Side-chain swaps in a minibinder against an Acidobacteriota PIN domain nuclease

The target was a PIN domain nuclease from an Acidobacteriota bacterium, possibly one domain of a larger protein. The site covered several strands and their neighbouring loops and helices, and was faced by the two helices of a 63-residue binder. All structures and binding outcomes described here were computed, not measured.

Target sequence: MTIVLLDTHIVLWWFQGAGKLSAKAKRLLRDSDVTVLVSAVSAWEIAIKYKAGKLDASSGLISRFQSSLEEEHFVELPITVAHAIRAGLLEGSHKDPFDRMLIAQARVESVPVVSTDPCFDAFKVTRIW

Starting binder: EDEETRRRNRALLARILPRFGPRLEAAELAAEAAGDEGMTEEEKERRRIRRERYRRVLRFVNQ

Predicted complex (target, then binder):
């Protein structure tokens, strides 16, 4: 059983028509042997960006976020105390708290992240793109 | 996939699936009851993939 964690942009791109996804990412997200995790932190990041008017297209994703995950049979990854402490203690100057949480969760759970962002490489998180 | 990775992944899914499993099961039953009426071939294929994914997760966790 392969498990992957999605970066927030991958979540947005998947639900907005998948056109920006690499061929490899599309195959993974369509593979029935792959379990796709979506962190609660991504829901938080999307909600903040939606409220700030920074999302280009919202097809109702924020209002139906949980239902949308369930329909795709994506699994929500809750934030635990272990995740939060690890995120708070991460070294380095990376200031994006959402990326730090995803890095921490990926490291605590030992799962790769689907993302275009090389910051995961710098924190020794396996990145798939 | 090595055995340590499989054990770790099973433990992870076993911890989180009870929280979301009933909702995933309800969504699958609703989709099955709705049938394929009016769906494109692409939509049917995506539903098949989602159903198989759900079944594989359940089998994996219960091993």
């Amino acid at each position: 059983m392969t498990i992957v964690l999605l970066d927030t942009h991958i979540v947005l791109w998947w639900f907005q028509g998948a056109g920006k996804l690499s061929a490899k990412a599309k195959r993974l997200l369509r593979d029935s042997d792959v379990t796709v995790l979506v962190s609660a932190v991504s829901a938080w990041e999307i909600a903040i960006k939606y409220k700030a008017g920074k999302l280009d297209a919202s097809s109702g994703l924020i209002s139906r976020f949980q239902s949308s995950l369930e329909e795709e049979h994506f699994v929500e990854l809750p934030i635990t105390v272990a995740h939060a402490i690890r995120a708070g203690l991460l070294e380095g100057s990376h200031k994006d708290p959402f990326d730090r949480m995803l890095i921490a969760q990926a490291r605590v759970e030992s799962v790769p992240v689907v993302s275009t962002d090389p910051c995961f490489d710098a924190f020794k998180v396996t990145r798939i793109w | 996939e090595d055995e340590e990775t499989r054990r770790r992944n099973r433990a992870l899914l076993a911890r989180i699936l009870p929280r979301f499993g009933p909702r995933l099961e309800a969504a699958e039953l609703a989709a099955e009851a709705a049938g394929d009426e009016g769906m494109t071939e692409e939509e049917k294929e995506r539903r098949r993939i989602r159903r198989e994914r759900y079944r594989r997760v359940l089998r994996f966790v219960n091993q």

Each round swapped binder residues in the parent sequence, the best design up to that point, and was judged against it.

Round 1 tested F60->Q in helix 2, where the phenylalanine lay against target M1. The modelled interaction got weaker. Glutamine still reached M1, but a polar amide probably suited the methionine less well than an aromatic ring.

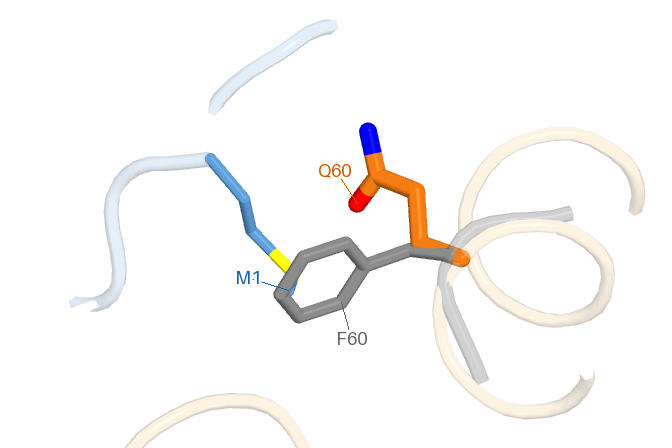
F60->Q beside target M1, with the old side chain in gray, the new one in orange and target residues in blue. Throughout, dashed lines are the polar contacts of just the one model drawn; some don't hold up in repeat predictions, and the text doesn't count them.

Round 2 made E1->R/F20->L. Loop residue E1 had hydrogen-bonded to the target M1 backbone, and F20, in helix 1, rested on target E76 and P78. The pair underperformed in silico. Arginine found no stable partner, and leucine exchanged P78 for target V75; either change could have been responsible.

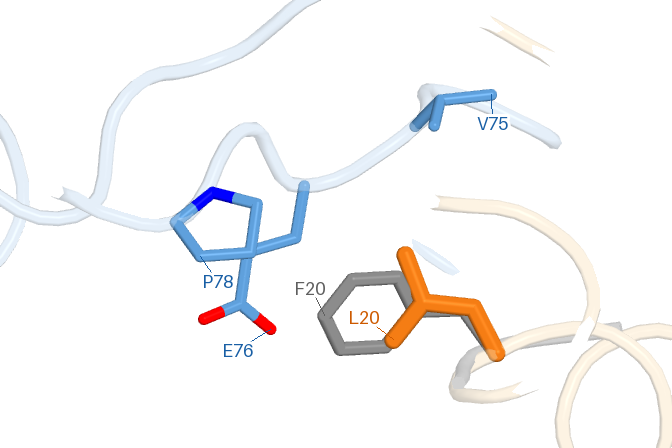
F20->L near target V75, E76 and P78.

Round 3 tried F20->L/F60->Y, replacing the rings on target E76/P78 and M1, respectively. The modelled interaction weakened. Leucine again shifted to V75 and E76, while tyrosine stayed on M1. F20->L was common to both setbacks but was never tested alone.

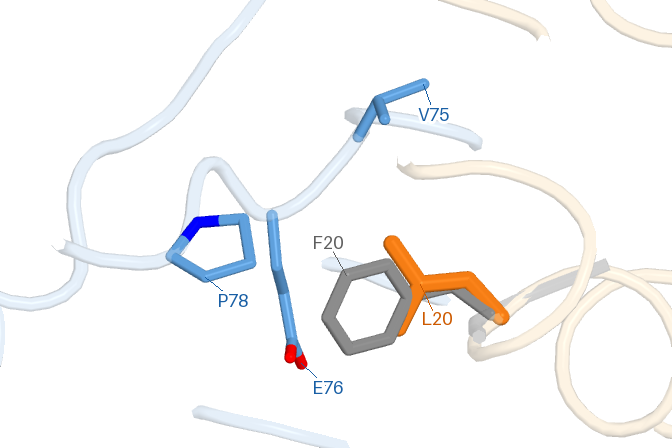
F20->L with target V75, E76 and P78.

In round 4, R46->V/V57->N altered helix 2, where R46 formed a salt bridge with target E72 and V57 touched target T35. This variant underperformed in silico. Valine made no lasting contact, and asparagine hydrogen-bonded to T35, perhaps a poor exchange for nonpolar packing.

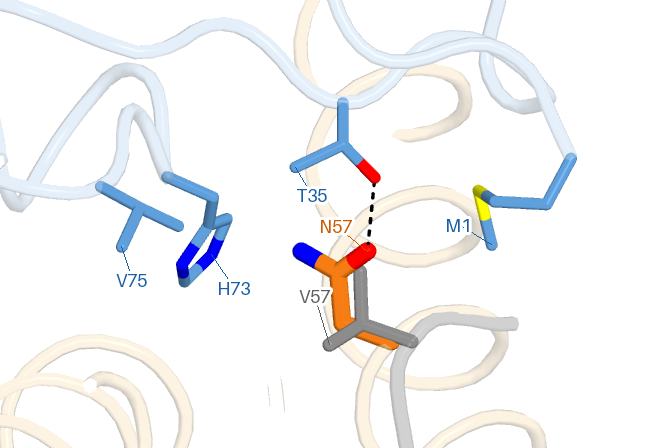
V57->N among target M1, T35, H73 and V75.

Round 5 combined F20->V/E42->I, changing the ring on target E76 and P78 and a helix 2 glutamate paired with target R30. The modelled interaction was about unchanged, and the parent sequence stayed. Valine kept only E76, isoleucine had no stable contact, and the binder R46 salt bridge also disappeared, suggesting that neither ion pair was essential.

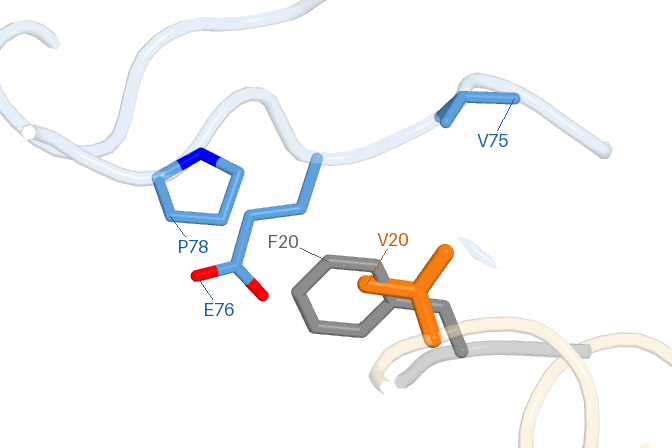
F20->V beside target V75, E76 and P78.

Round 6 made L13->N in helix 1, where leucine leaned on target I3. The modelled interaction became far weaker, and the binder could not be placed reliably. A polar amide probably disrupted a hydrophobic contact on which docking depended.

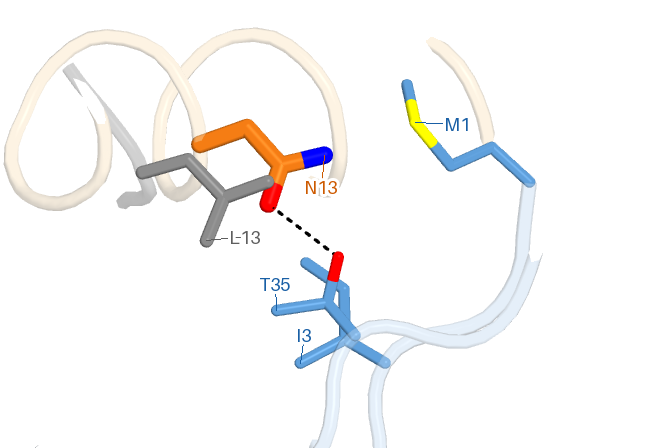
L13->N near target M1, I3 and T35.

Round 7 introduced E1->Q/R56->N. E1 bonded to the target M1 backbone, and R56, in helix 2, formed a salt bridge with target D33. The pair outperformed the parent sequence in silico and replaced it. Glutamine had no persistent contact in this model, but asparagine hydrogen-bonded to D33 and the target S32 backbone. A short amide may have fitted that loop better than a long, flexible arginine, although neither swap was isolated.

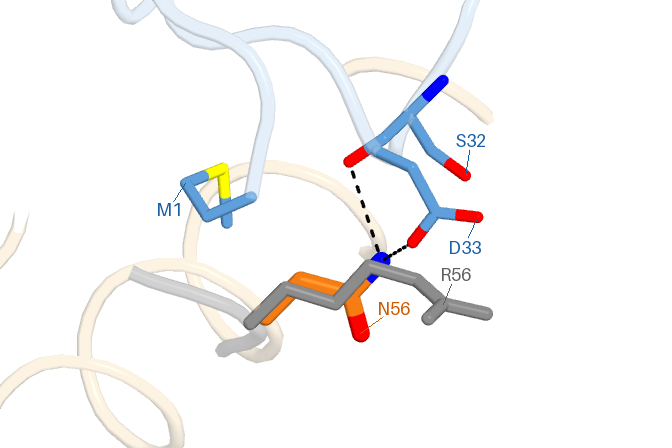
R56->N with target M1, S32 and D33.

Round 8 applied E28->F/R46->M. E28, in helix 1, had hydrogen-bonded to target H73, whereas R46 by now lacked a stable partner. The modelled interaction got much stronger, and both swaps were kept. Phenylalanine only grazed H73, while methionine settled against target W14 and R30. Its flexible nonpolar chain suited the indole and the arginine's aliphatic stem, a plausible source of the gain, though F28 may have contributed.

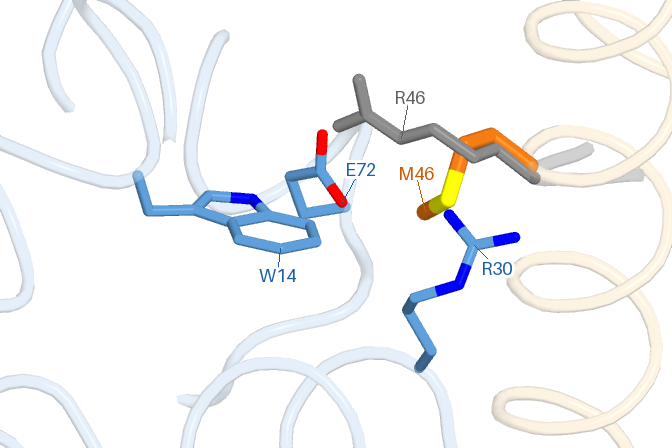
R46->M near target W14, R30 and E72.

Round 9 tested V57->I at the contact with target T35. It outperformed in silico and was carried forward. Isoleucine stayed on T35, and binder I16 gained target P78. The extra carbon probably filled the space better while preserving the nonpolar character that asparagine had lacked.

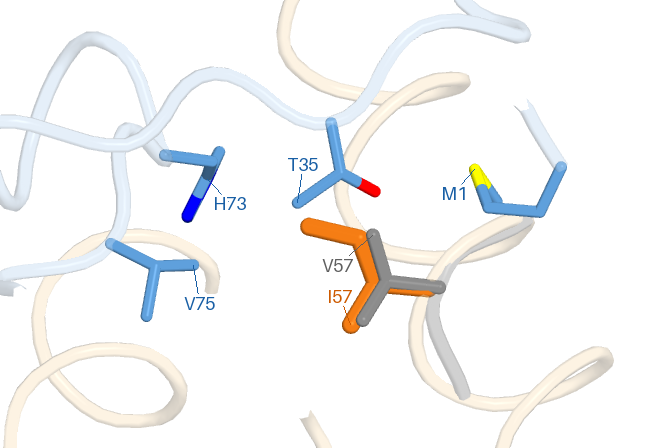
V57->I among target M1, T35, H73 and V75.

Round 10 made R23->L/E52->K. R23, in helix 1, lay against target E70, and E52, in helix 2, only brushed target S32. The modelled interaction was weaker. Leucine retained E70 and lysine made fuller contact with S32. Losing a positive charge beside the target's acidic E70–E72 stretch may have been the cost.

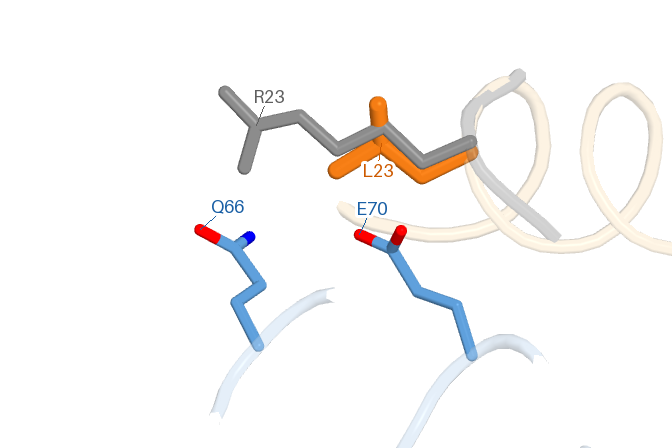
R23->L beside target Q66 and E70.

Round 11 changed helix 1 with I16->L/L24->H, where I16 touched target V75 and P78 and L24 touched target E70. The modelled interaction strengthened, giving a new parent sequence. Leucine added target L77. Histidine contacted target E70, H73 and V75 and hydrogen-bonded to H73 and the F74 backbone. Broader hydrophobic coverage and a ring able to both pack and bond may each have helped.

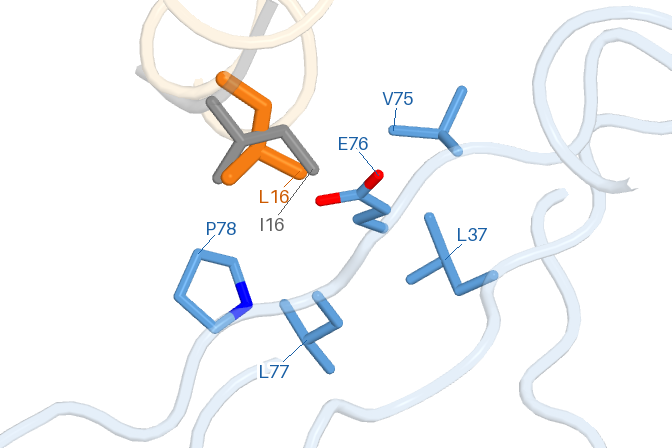
I16->L with target L37, V75, E76, L77 and P78.

Round 12 tried L13->I, with leucine now touching target I3 and T35. The variant performed comparably in silico and was not adopted. Isoleucine lost T35 but held I3, suggesting that an aliphatic contact with I3 mattered more than its exact shape.

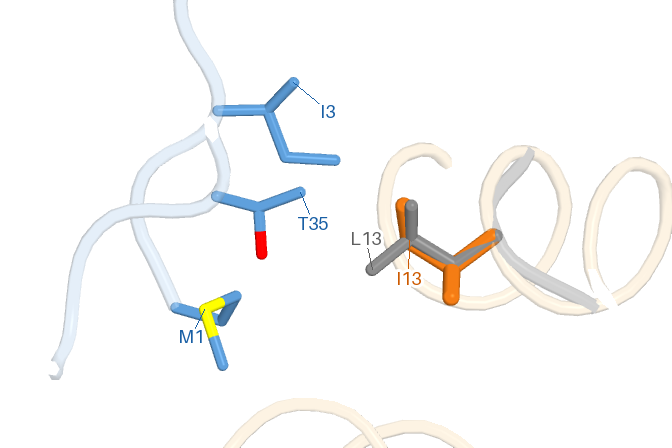
L13->I near target M1, I3 and T35.

In round 13, L13->Y/E52->Y replaced the leucine on target I3 and T35 and the glutamate skimming target S32. The pair underperformed in silico. Y13 added target M1 and a hydrogen bond to T35, while Y52 remained marginal. Binder H24 lost target V75 and binder N56 lost a bond to S32, so the added bulk may have displaced the helices.

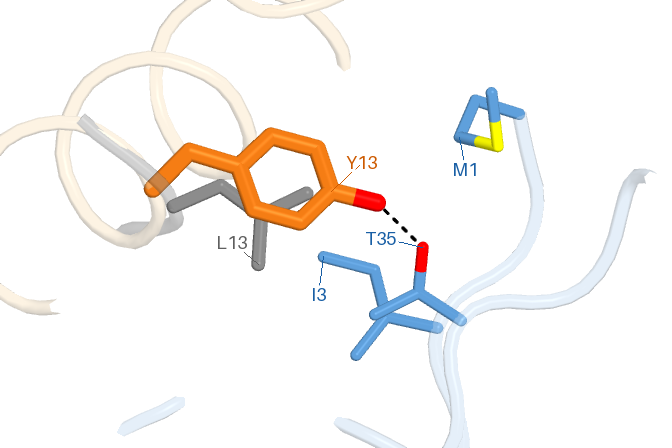
L13->Y beside target M1, I3 and T35.

Round 14 made L16->N/R53->Y. L16 covered target V75, L77 and P78, while R53, in helix 2, hydrogen-bonded to the backbone of target L29, D31, V34 and E72. The modelled interaction got far weaker, leaving no dependable pose. Asparagine was ill suited to a hydrophobic patch, and tyrosine could not reproduce arginine's bonding network; either might have sufficed.

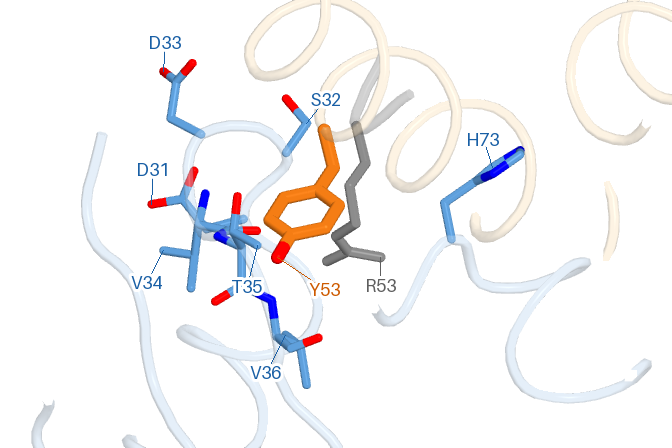
R53->Y, overlaid on the parent's pose, near target D31 to V36 and H73.

Round 15 tested Q1->M/F20->Q. In this parent, Q1 bonded to the target M1 backbone and F20 touched target V75. The modelled interaction held roughly level, and neither swap was kept. The new methionine lay against target M1 and T2, and Q20 kept V75 and bonded to the target E76 backbone. Contacts lost by binder R19 and H24 may have offset these additions.

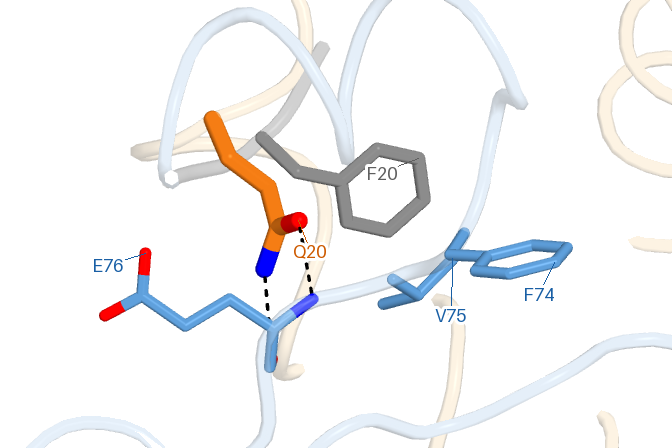
F20->Q with target F74, V75 and E76.

Round 16 applied N56->P/I57->V to the residues bonded to target S32 and D33 and resting on target T35, respectively. The variant underperformed in silico by a wide margin. Both new residues made only glancing contact, and binder H24 lost its bond to target F74. Proline could not make the amide's bonds and probably distorted helix 2, while valine reversed an earlier gain.

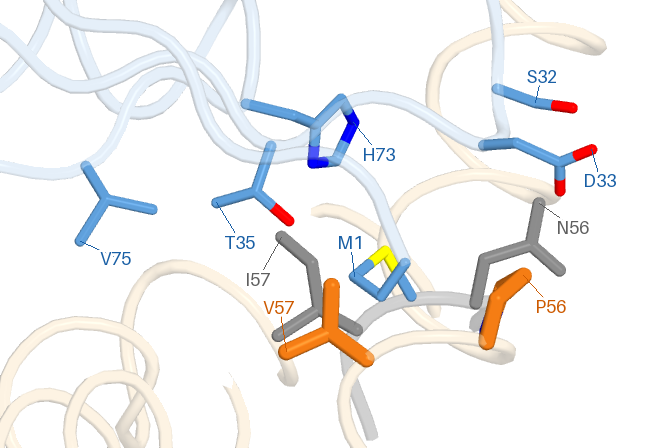
N56->P/I57->V among target M1, S32, D33, T35, H73 and V75.

Round 17 tried F20->Y/E52->D, where F20 touched target V75 and E52 scarcely reached target S32. The pair roughly matched the parent sequence in silico and was set aside. Tyrosine moved onto target E76 and P78, and aspartate remained peripheral, consistent with tolerance at both positions.

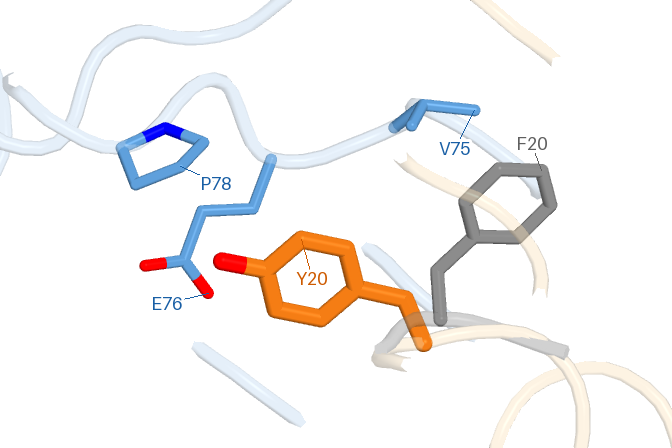
F20->Y near target V75, E76 and P78.

Round 18 made N9->Y/E42->D. N9, in helix 1, bonded to the target M1 backbone and touched target I3, and E42 paired with target R30. The modelled interaction changed little, so the parent sequence stood. Tyrosine kept I3 but lost the hydrogen bond, and aspartate preserved the salt bridge. Binder N56 also lost bonds to target S32 and D33; the contacts did not explain why this cost so little.

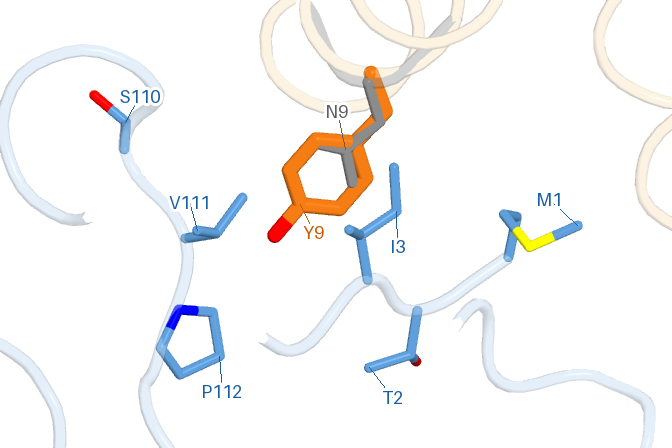
N9->Y beside target M1, T2, I3, S110, V111 and P112.

The best design came from round 11 and carried E1->Q/I16->L/L24->H/E28->F/R46->M/R56->N/V57->I. It far outperformed the starting binder in silico, with a confidently predicted interface.

Final binder: QDEETRRRNRALLARLLPRFGPRHEAAFLAAEAAGDEGMTEEEKEMRRIRRERYRNILRFVNQ

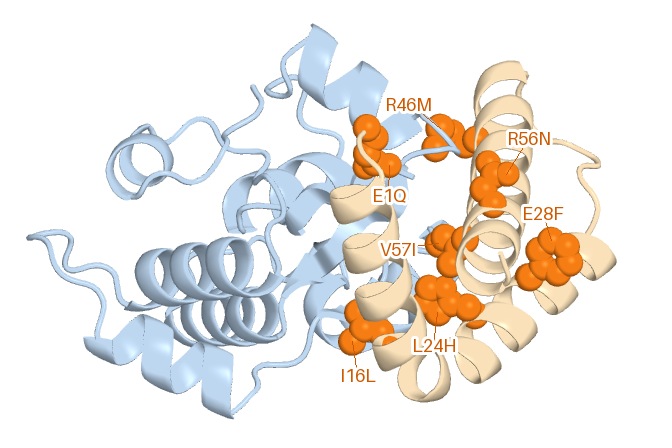
The final complex, with the target in pale blue, the binder in pale orange and side chains that differ from the start as orange spheres.

Overall, the predictions favored aliphatic binder residues on the target's nonpolar patches: leucine or isoleucine at 13 against I3, leucine at 16 over V75, L77 and P78, isoleucine at 57 on T35, and methionine at 46 against W14 and R30, along with phenylalanine at 60 on M1. The favored polar residues were binder R53 for the target backbone, H24 for target H73 and F74, N56 for the target S32–D33 loop and R23 near target E70. Support for positions 16, 23, 24, 46, 53 and 56 came only from paired swaps. Binder positions 1, 9, 20, 42 and 52 appeared more permissive, although both variants with leucine at 20 underperformed. The predictions argued against polar amides at 13, 16, 57 and 60, tyrosine at 13 or 53, and proline at 56.